# Refining a minibinder against a phage integrase domain

Our target is a phage integrase N-terminal SAM-like domain-containing protein from Actinomycetes.

Target sequence: METILLAPSASLPVEDRLHLAIAAYLARYKDLSRKHAATDLRAFVSWCQERGLQPLQAQRPHIELYVRWMQEQARYKPSTVSRRLSVVIGFFRTCVIDGVLEHSPADYVRRPHVPPESPTLA

Starting binder: SRRARRKFRRLARRAGLDDDQFDVFLDAFPGLVDLVDVARRLDRSDVDFVRRLARRGATQEDVARALERRLGRYGRRYVLYFFLFIFLFLRRNQ

Here is the predicted structure of the unmutated complex.
């Protein structure tokens, strides 16, 4: 008997848990939207991995740090920061719906403001 | 293998997944299509079994356990993940 025939509970190998959760999330999108969502989600996953953080173990402060990093280090436009945060929020909500997580760490993360127009003074 | 890929695609279609959604799973777990001997033993009744679990409100843990009992030694890891993926889809679309 191989060990994989034992009851694989909610404690799937960490990487397989993540990949299945990502696949379940991306399956909601079609065509170009899926590519955009995958790109945005991969950016978050890479950010976590570079810091030794498992994405499914992220807490609210980690997500807040990701937002700050996008603003201050990556220097993304506010609209890009907002869009990438939205993908992260959606991913964690899907994880709760799918029973992968009990609670979303992104539920109360404050969204950055997206200015409605450019500054008129230099 | 093409034969295994065709078989798993048919099973996904039985669940109501389109080919793009099946390809999302394959991108994550490409080794599924190497399981030719397992694919040959699967059929639509396995999808119907998962559908019944989804209709009954089974948890993901319950489904994994039930699939292991049903499939026995043919319950290879990627096959279990494939049916869990189907289960999550079916649960959302009930």
């Amino acid at each position: 008997m191989e060990t994989i025939l034992l009851a694989p509970s909610a404690s799937l190998p960490v990487e397989d848990r993540l990949h299945l959760a990502i696949a379940a999330y991306l399956a909601r999108y079609k065509d170009l939207s899926r590519k955009h969502a995958a790109t945005d989600l991969r950016a978050f996953v890479s950010w976590c991995q570079e810091r030794g953080l498992q994405p499914l173990q992220a807490q609210r402060p980690h997500i807040e740090l990701y937002v700050r990093w996008m603003q201050e280090q990556a220097r993304y436009k506010p609209s890009t920061v907002s869009r990438r945060l939205s993908v992260v929020i959606g991913f964690f909500r899907t994880c709760v719906i799918d029973g992968v997580l009990e609670h979303s760490p992104a539920d109360y993360v404050r969204r950055p403001h997206v200015p409605p127009e450019s500054p008129t003074l230099a | 293998s093409r034969r295994a890929r065709r078989k798993f695609r048919r099973l996904a279609r039985r669940a109501g997944l389109d080919d793009d959604q099946f390809d999302v799973f394959l991108d994550a777990f490409p080794g599924l299509v190497d399981l030719v001997d397992v694919a040959r033993r699967l059929d639509r009744s396995d999808v119907d079994f998962v559908r019944r679990l989804a209709r009954r409100g089974a948890t993901q843990e319950d489904v994994a356990r039930a699939l292991e009992r049903r499939l026995g030694r043919y319950g290879r890891r990627y096959v279990l993940y494939f049916f869990l993926f189907i289960f999550l889809f079916l649960r959302r679309n009930q």

All structures and binding effects here are computed, and none has been tested experimentally.

## Around the target's Leu20 and Asp98

We begin with two binder substitutions, Asp20Leu and Leu88Met. Asp20 sits near the target's similarly charged Asp31, while Leu88, in helix 7, rests against target Asp98. The candidate ranks about the same, so the starting design remains our parent, the best design so far. Met88 reaches target Leu20 and Ala24 as well, but binder Leu20 only grazes target Arg34, and binder Arg91 loses a hydrogen bond. Gains and losses may cancel.

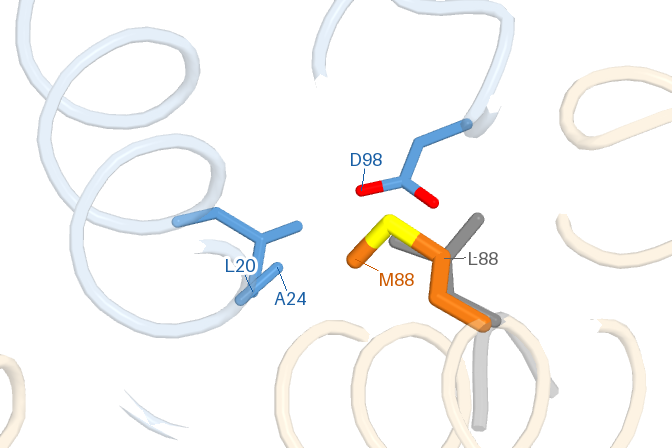
Leu88Met beside target Leu20, Ala24 and Asp98, with the old side chain gray, the new one orange and target residues blue. Only one of the repeated predictions is pictured each time, with dashes for its possible hydrogen bonds; the discussion ignores those that don't recur across predictions.

Next come Phe29Tyr and Glu61Tyr. The binder's loop residue Phe29 lies against target His19 and Leu20, and its Glu61 touches target Ala10. This pair is predicted to bind far worse. The binder shifts, with Tyr29 hydrogen-bonding to the backbone of target Leu20 and Tyr61 meeting target Pro8. Accommodating a hydroxyl at position 29 may disturb nonpolar packing, though either substitution could be responsible.

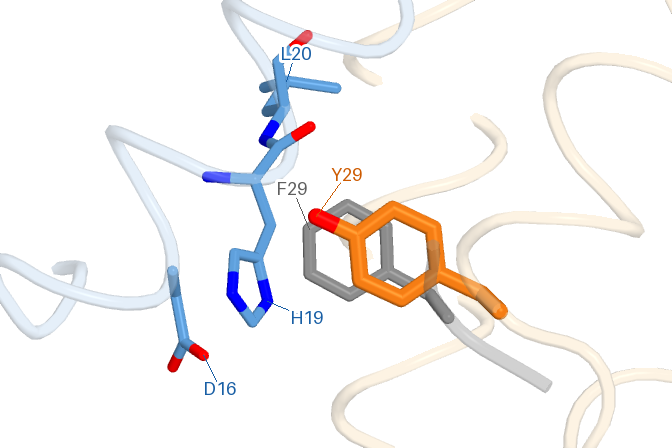
Phe29Tyr with target Asp16, His19 and Leu20.

Now consider Phe25Leu with Phe85His. Binder Phe25 only brushes target Leu20, whereas Phe85 covers the target's Leu20, Ala23, Ala24 and Ala27. The predicted effect is strongly negative. No reliable binding arrangement emerges, so we have no new contacts to inspect. Polar histidine is plausibly a poor partner for that hydrophobic patch.

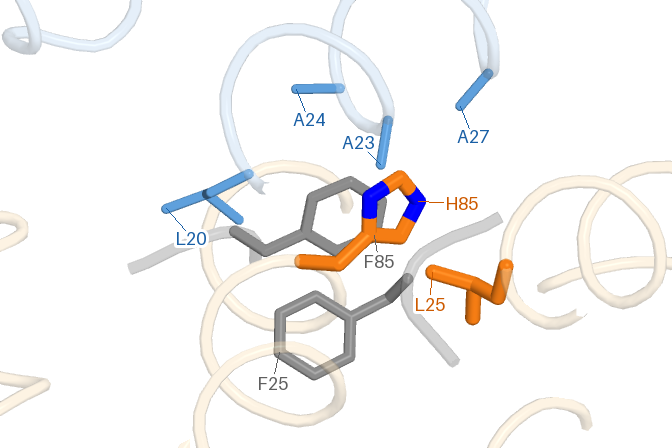
Phe85His and Phe25Leu near target Leu20, Ala23, Ala24 and Ala27.

Phe29Tyr returns, this time with Arg92Ile. Phe29 touches target His19 and Leu20, while binder Arg92 lies against target Arg28, hydrogen-bonds to target Ala24's backbone and forms a salt bridge with target Asp98. The candidate ranks far worse and cannot be placed with confidence. Isoleucine cannot make those polar interactions, but both candidates carrying Tyr29 fare badly, so we cannot single it out.

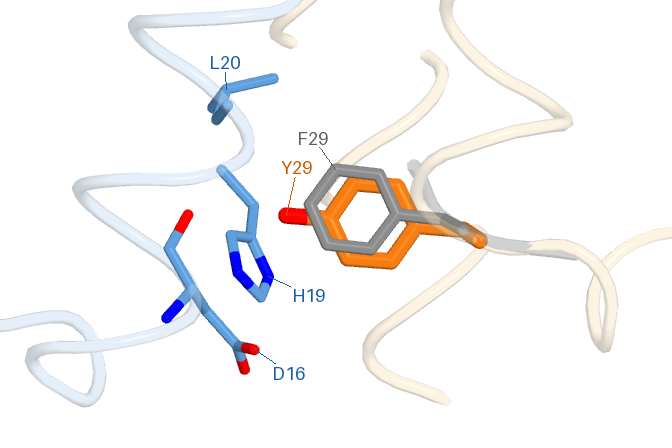
Phe29Tyr, overlaid on the parent's pose, with target Asp16, His19 and Leu20.

What about Phe25Tyr and Arg91Phe? Phe25 skims target Leu20, and Arg91 hydrogen-bonds to the backbone of target Ile97 and Asp98. The pair is expected to reduce affinity. Neither new ring keeps a steady contact, and a new salt bridge from binder Arg77 to target Glu2 apparently cannot make up for the missing hydrogen bonds.

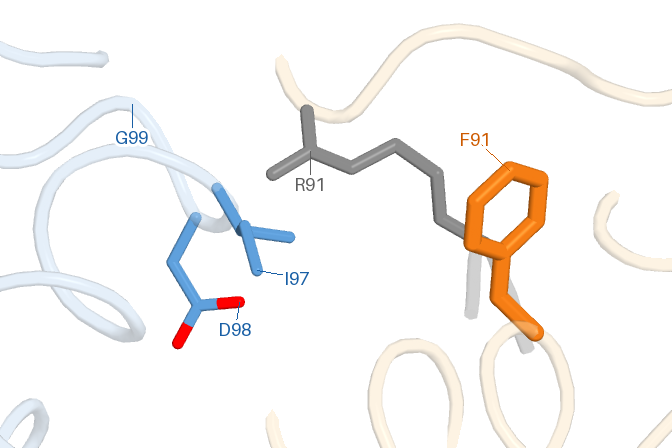
Arg91Phe beside target Ile97, Asp98 and Gly99.

## Along the target's alanine-rich helix and its neighbors

Still on the starting design, we try Asp20Gln and Ala28His. Asp20 is near target Asp31, and Ala28 scarcely reaches target His19 and Ala23. Predicted binding is essentially unchanged, so the parent stays. Gln20's backbone hydrogen-bonds to target Arg34, while His28 hydrogen-bonds to target His19 and touches target Ile22 and Ala23. Notice that extra contacts need not improve a design.

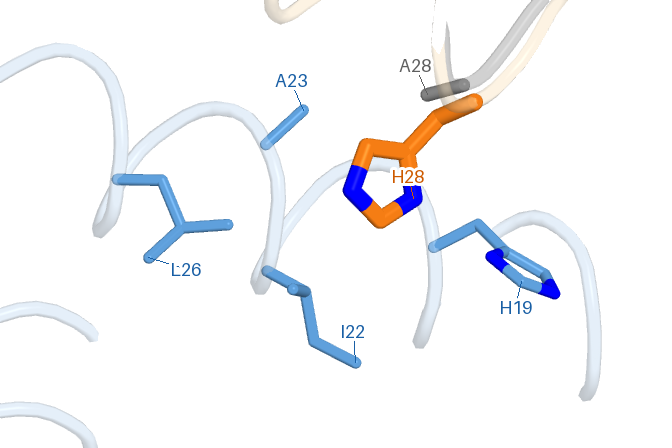
Ala28His with target His19, Ile22, Ala23 and Leu26.

Asp62Glu and Phe89Met replace two binder residues that have no consistent contact with the target. This candidate ranks better and becomes the parent. Glu62 stays unengaged, but Met89 settles onto target Ala24 and Ala27. Binder Val24 also reaches target Ala27, as binder Gln21 loses its hydrogen bond there. Flexible methionine probably fits these small side chains better than a rigid ring, although it is not tested alone.

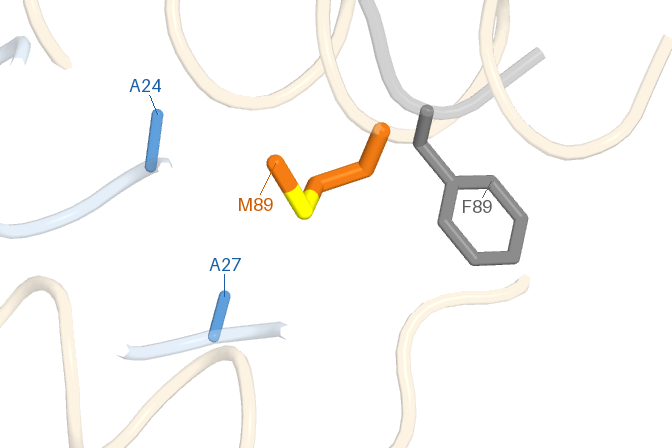
Phe89Met beside target Ala24 and Ala27.

On this parent we make Val24Tyr and Arg69Tyr. Val24 nestles among target Ala23, Leu26, Ala27 and Arg34, while binder Arg69 has no regular partner. The pair is expected to reduce affinity sharply. Tyr69 makes no lasting contact, and Tyr24 loses target Ala27, though binder Gln21 regains its hydrogen bond there. The ring may be too bulky for valine's niche.

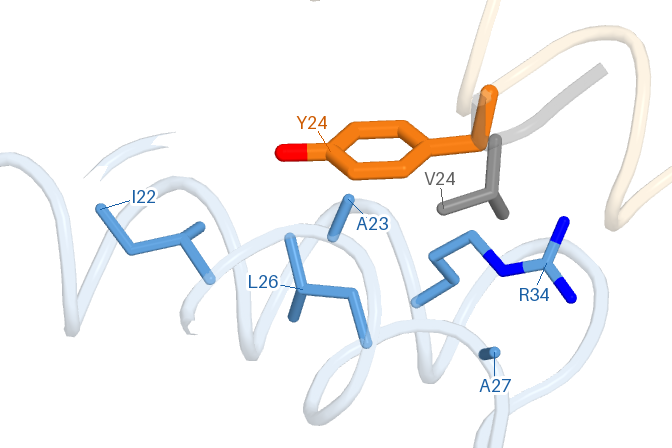
Val24Tyr among target Ile22, Ala23, Leu26, Ala27 and Arg34.

Take Phe29Leu with Arg91Glu. Phe29 meets target His19 and Leu20, and Arg91 bonds to the backbone of target Ile97 and Asp98. The candidate is predicted to bind far worse, with no dependable placement. Glutamate cannot donate those hydrogen bonds and may repel target Asp98, while losing the aromatic ring could add to the damage.

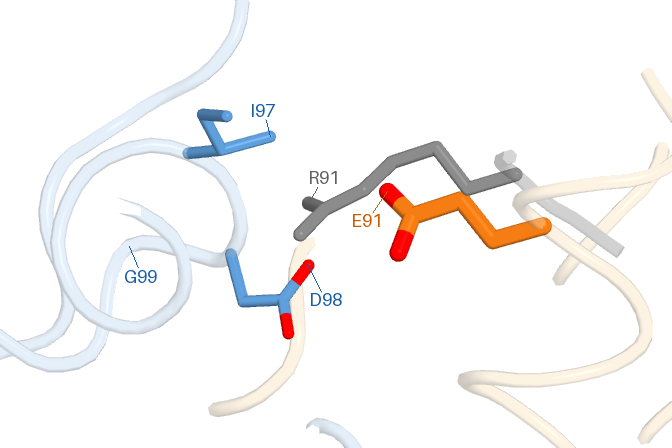
Arg91Glu near target Ile97, Asp98 and Gly99.

Now we try Arg44Ala and Leu88Ile. Arg44 has no stable contact across the interface, and Leu88 leans on target Asp98. The predicted effect is positive, and both substitutions join the parent. Ala44 remains unengaged, Ile88 adds target Ala24, and binder Arg92 gains packing against target Arg28. Isoleucine's branching may suit this spot. Reaching target Ala24 cannot be the whole story, since Met88 also reaches it in a neutral candidate.

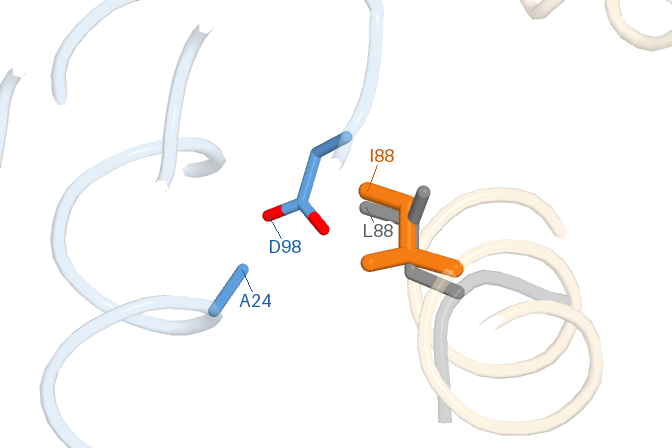
Leu88Ile with target Ala24 and Asp98.

## The charged edge at the target's Lys30 and Arg34

Our next pair is Asp20Glu and Gln60Leu. Asp20 lies near target Asp31 and hydrogen-bonds through its own backbone to target Arg34, while Gln60 bonds to target Asp98's backbone. The predicted effect is neutral, and neither is kept. Glu20 forms salt bridges with target Lys30 and Arg34, and Leu60 trades the hydrogen bond for contact with target Val100. That trade, or lingering repulsion from target Asp31, may offset the bridges.

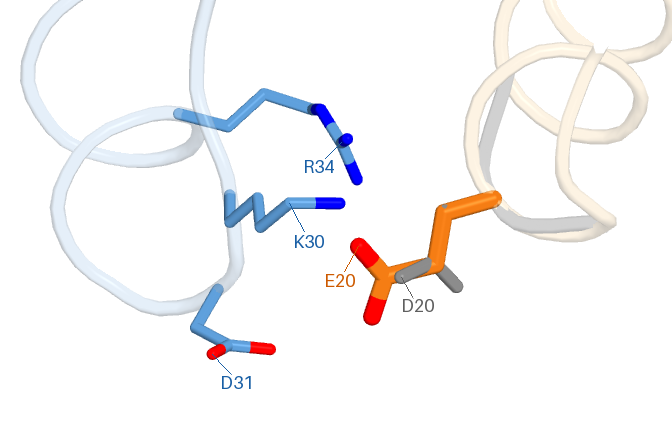
Asp20Glu beside target Lys30, Asp31 and Arg34.

Asp20Trp and Ala28Met replace that same aspartate and the alanine that lightly touches target His19 and Ala23. The candidate ranks level with the parent, which stays. Trp20 spreads over target Ala27, Tyr29, Lys30 and Arg34, and Met28 over target His19, Ile22 and Ala23. These binder positions seem to tolerate varied chemistry without rewarding it.

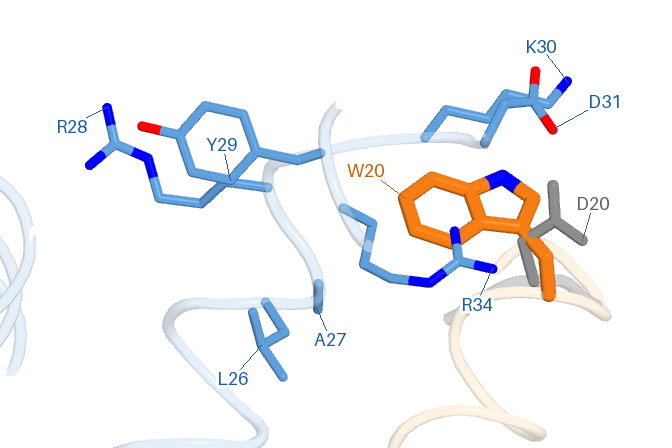
Asp20Trp with target Leu26 through Asp31, and Arg34.

## The target's Leu12 and Asp16, and the flanking contacts

Consider Gln21Tyr and Tyr81His. Gln21 just reaches target Ala27, while Tyr81 lies against target Leu12 and Asp16, hydrogen-bonding to the latter. This candidate ranks far worse. Tyr21 rests on target Ala27, and His81 keeps both neighbors but loses the bond. Binder Phe85 and Ile88 also lose touch with target Ala24, suggesting that helix 7 sits less snugly.

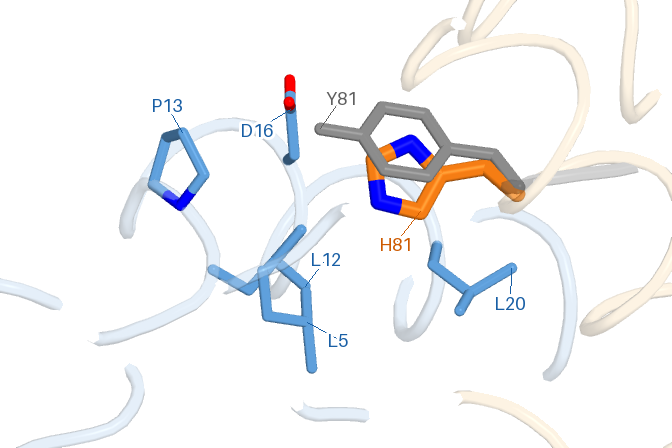
Tyr81His near target Leu5, Leu12, Pro13, Asp16 and Leu20.

Then we have Gln60Asn with Tyr81Leu. Gln60 bonds to target Asp98's backbone, and Tyr81 again starts against target Leu12 and Asp16. The pair is expected to enhance affinity and gives us a new parent. Asn60 bonds to the backbone of target Asp98 and Gly99, and Leu81 touches target Leu12, Asp16 and Leu20. Binder Asp20 gains a salt bridge to target Arg34 and binder Arg77 meets target Asp16, though binder Ile88 and Arg91 give up some contact. Leucine, like histidine, loses tyrosine's hydrogen bond, so nonpolar packing may matter more at position 81. Asn60 could share the credit.

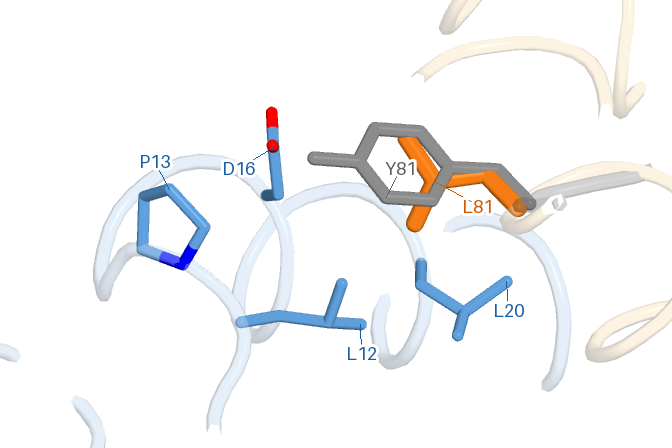
Tyr81Leu near target Leu12, Pro13, Asp16 and Leu20.

Next are Val24Asp and Phe29Leu. Val24 contacts target Ala23, Leu26, Ala27 and Arg34, and binder Phe29 covers target His19 and Leu20. The predicted effect is strongly negative. Asp24 forms a salt bridge with target Arg34 but abandons the nonpolar neighbors, while Leu29 exchanges target Leu20 for target Asp16. Lost hydrophobic packing probably outweighs the new charge pair.

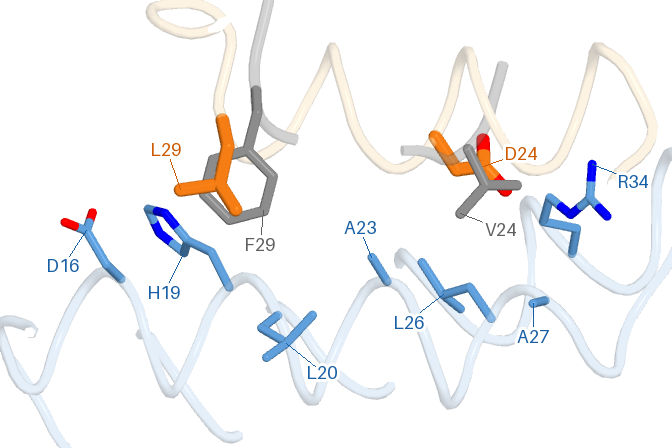
Val24Asp and Phe29Leu with target Asp16, His19, Leu20, Ala23, Leu26, Ala27 and Arg34.

Arg65Glu and Glu68Asn alter two residues of binder helix 6 that only graze target Ser9. The candidate is predicted to bind about as well as the parent, which we keep. Glu65 finds no steady partner, and Asn68 hydrogen-bonds to target Leu6's backbone. This fringe may contribute little.

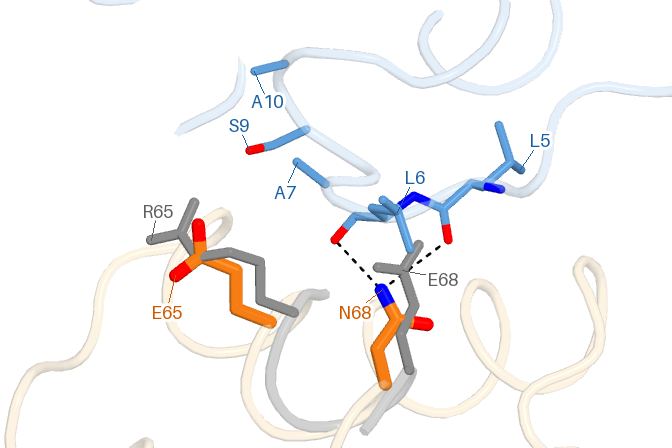
Glu68Asn and Arg65Glu beside target Leu5, Leu6, Ala7, Ser9 and Ala10.

## The interface as a whole

Our best design carries Arg44Ala, Gln60Asn, Asp62Glu, Tyr81Leu, Leu88Ile and Phe89Met. It ranks far better than the start, and its interface is predicted with confidence.

Final binder: SRRARRKFRRLARRAGLDDDQFDVFLDAFPGLVDLVDVARRLDASDVDFVRRLARRGATNEEVARALERRLGRYGRRYVLLFFLFIFIMLRRNQ

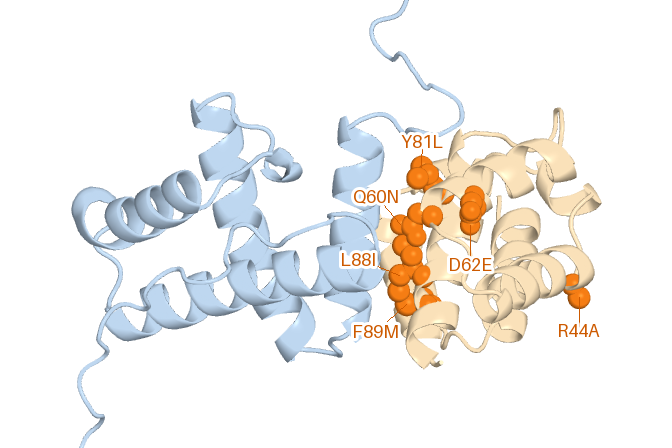
The final complex, with the target pale blue, the binder pale orange and side chains that differ from the start as orange spheres.

So what does this target want? The predictions favor a hydrophobic face on binder helix 7, where Leu81, Leu84, Phe85, Ile88 and Met89 cover the target's Leu12, Leu20, Ala23, Ala24 and Ala27. Beside it, they favor a compact nonpolar valine at binder position 24 and phenylalanine at 29.

Around that core, they favor hydrogen-bond donors, binder Asn60 and Arg91, facing the target backbone near Asp98. Complementary charges complete the modeled rim: binder Arg77 and Arg92 pair with target Asp16 and Asp98, and binder Asp18 and Asp20 with target Lys30 and Arg34.

Because substitutions come in pairs, individual effects remain inferences. Still, the predictions argue against histidine at binder position 81 or 85, bulk or charge at 24, tyrosine or leucine at 29, and giving up the arginines at 91 and 92. Extra contacts at binder positions 20, 28 and 68 bring little predicted benefit, so the priority is a close nonpolar fit with its polar anchors intact.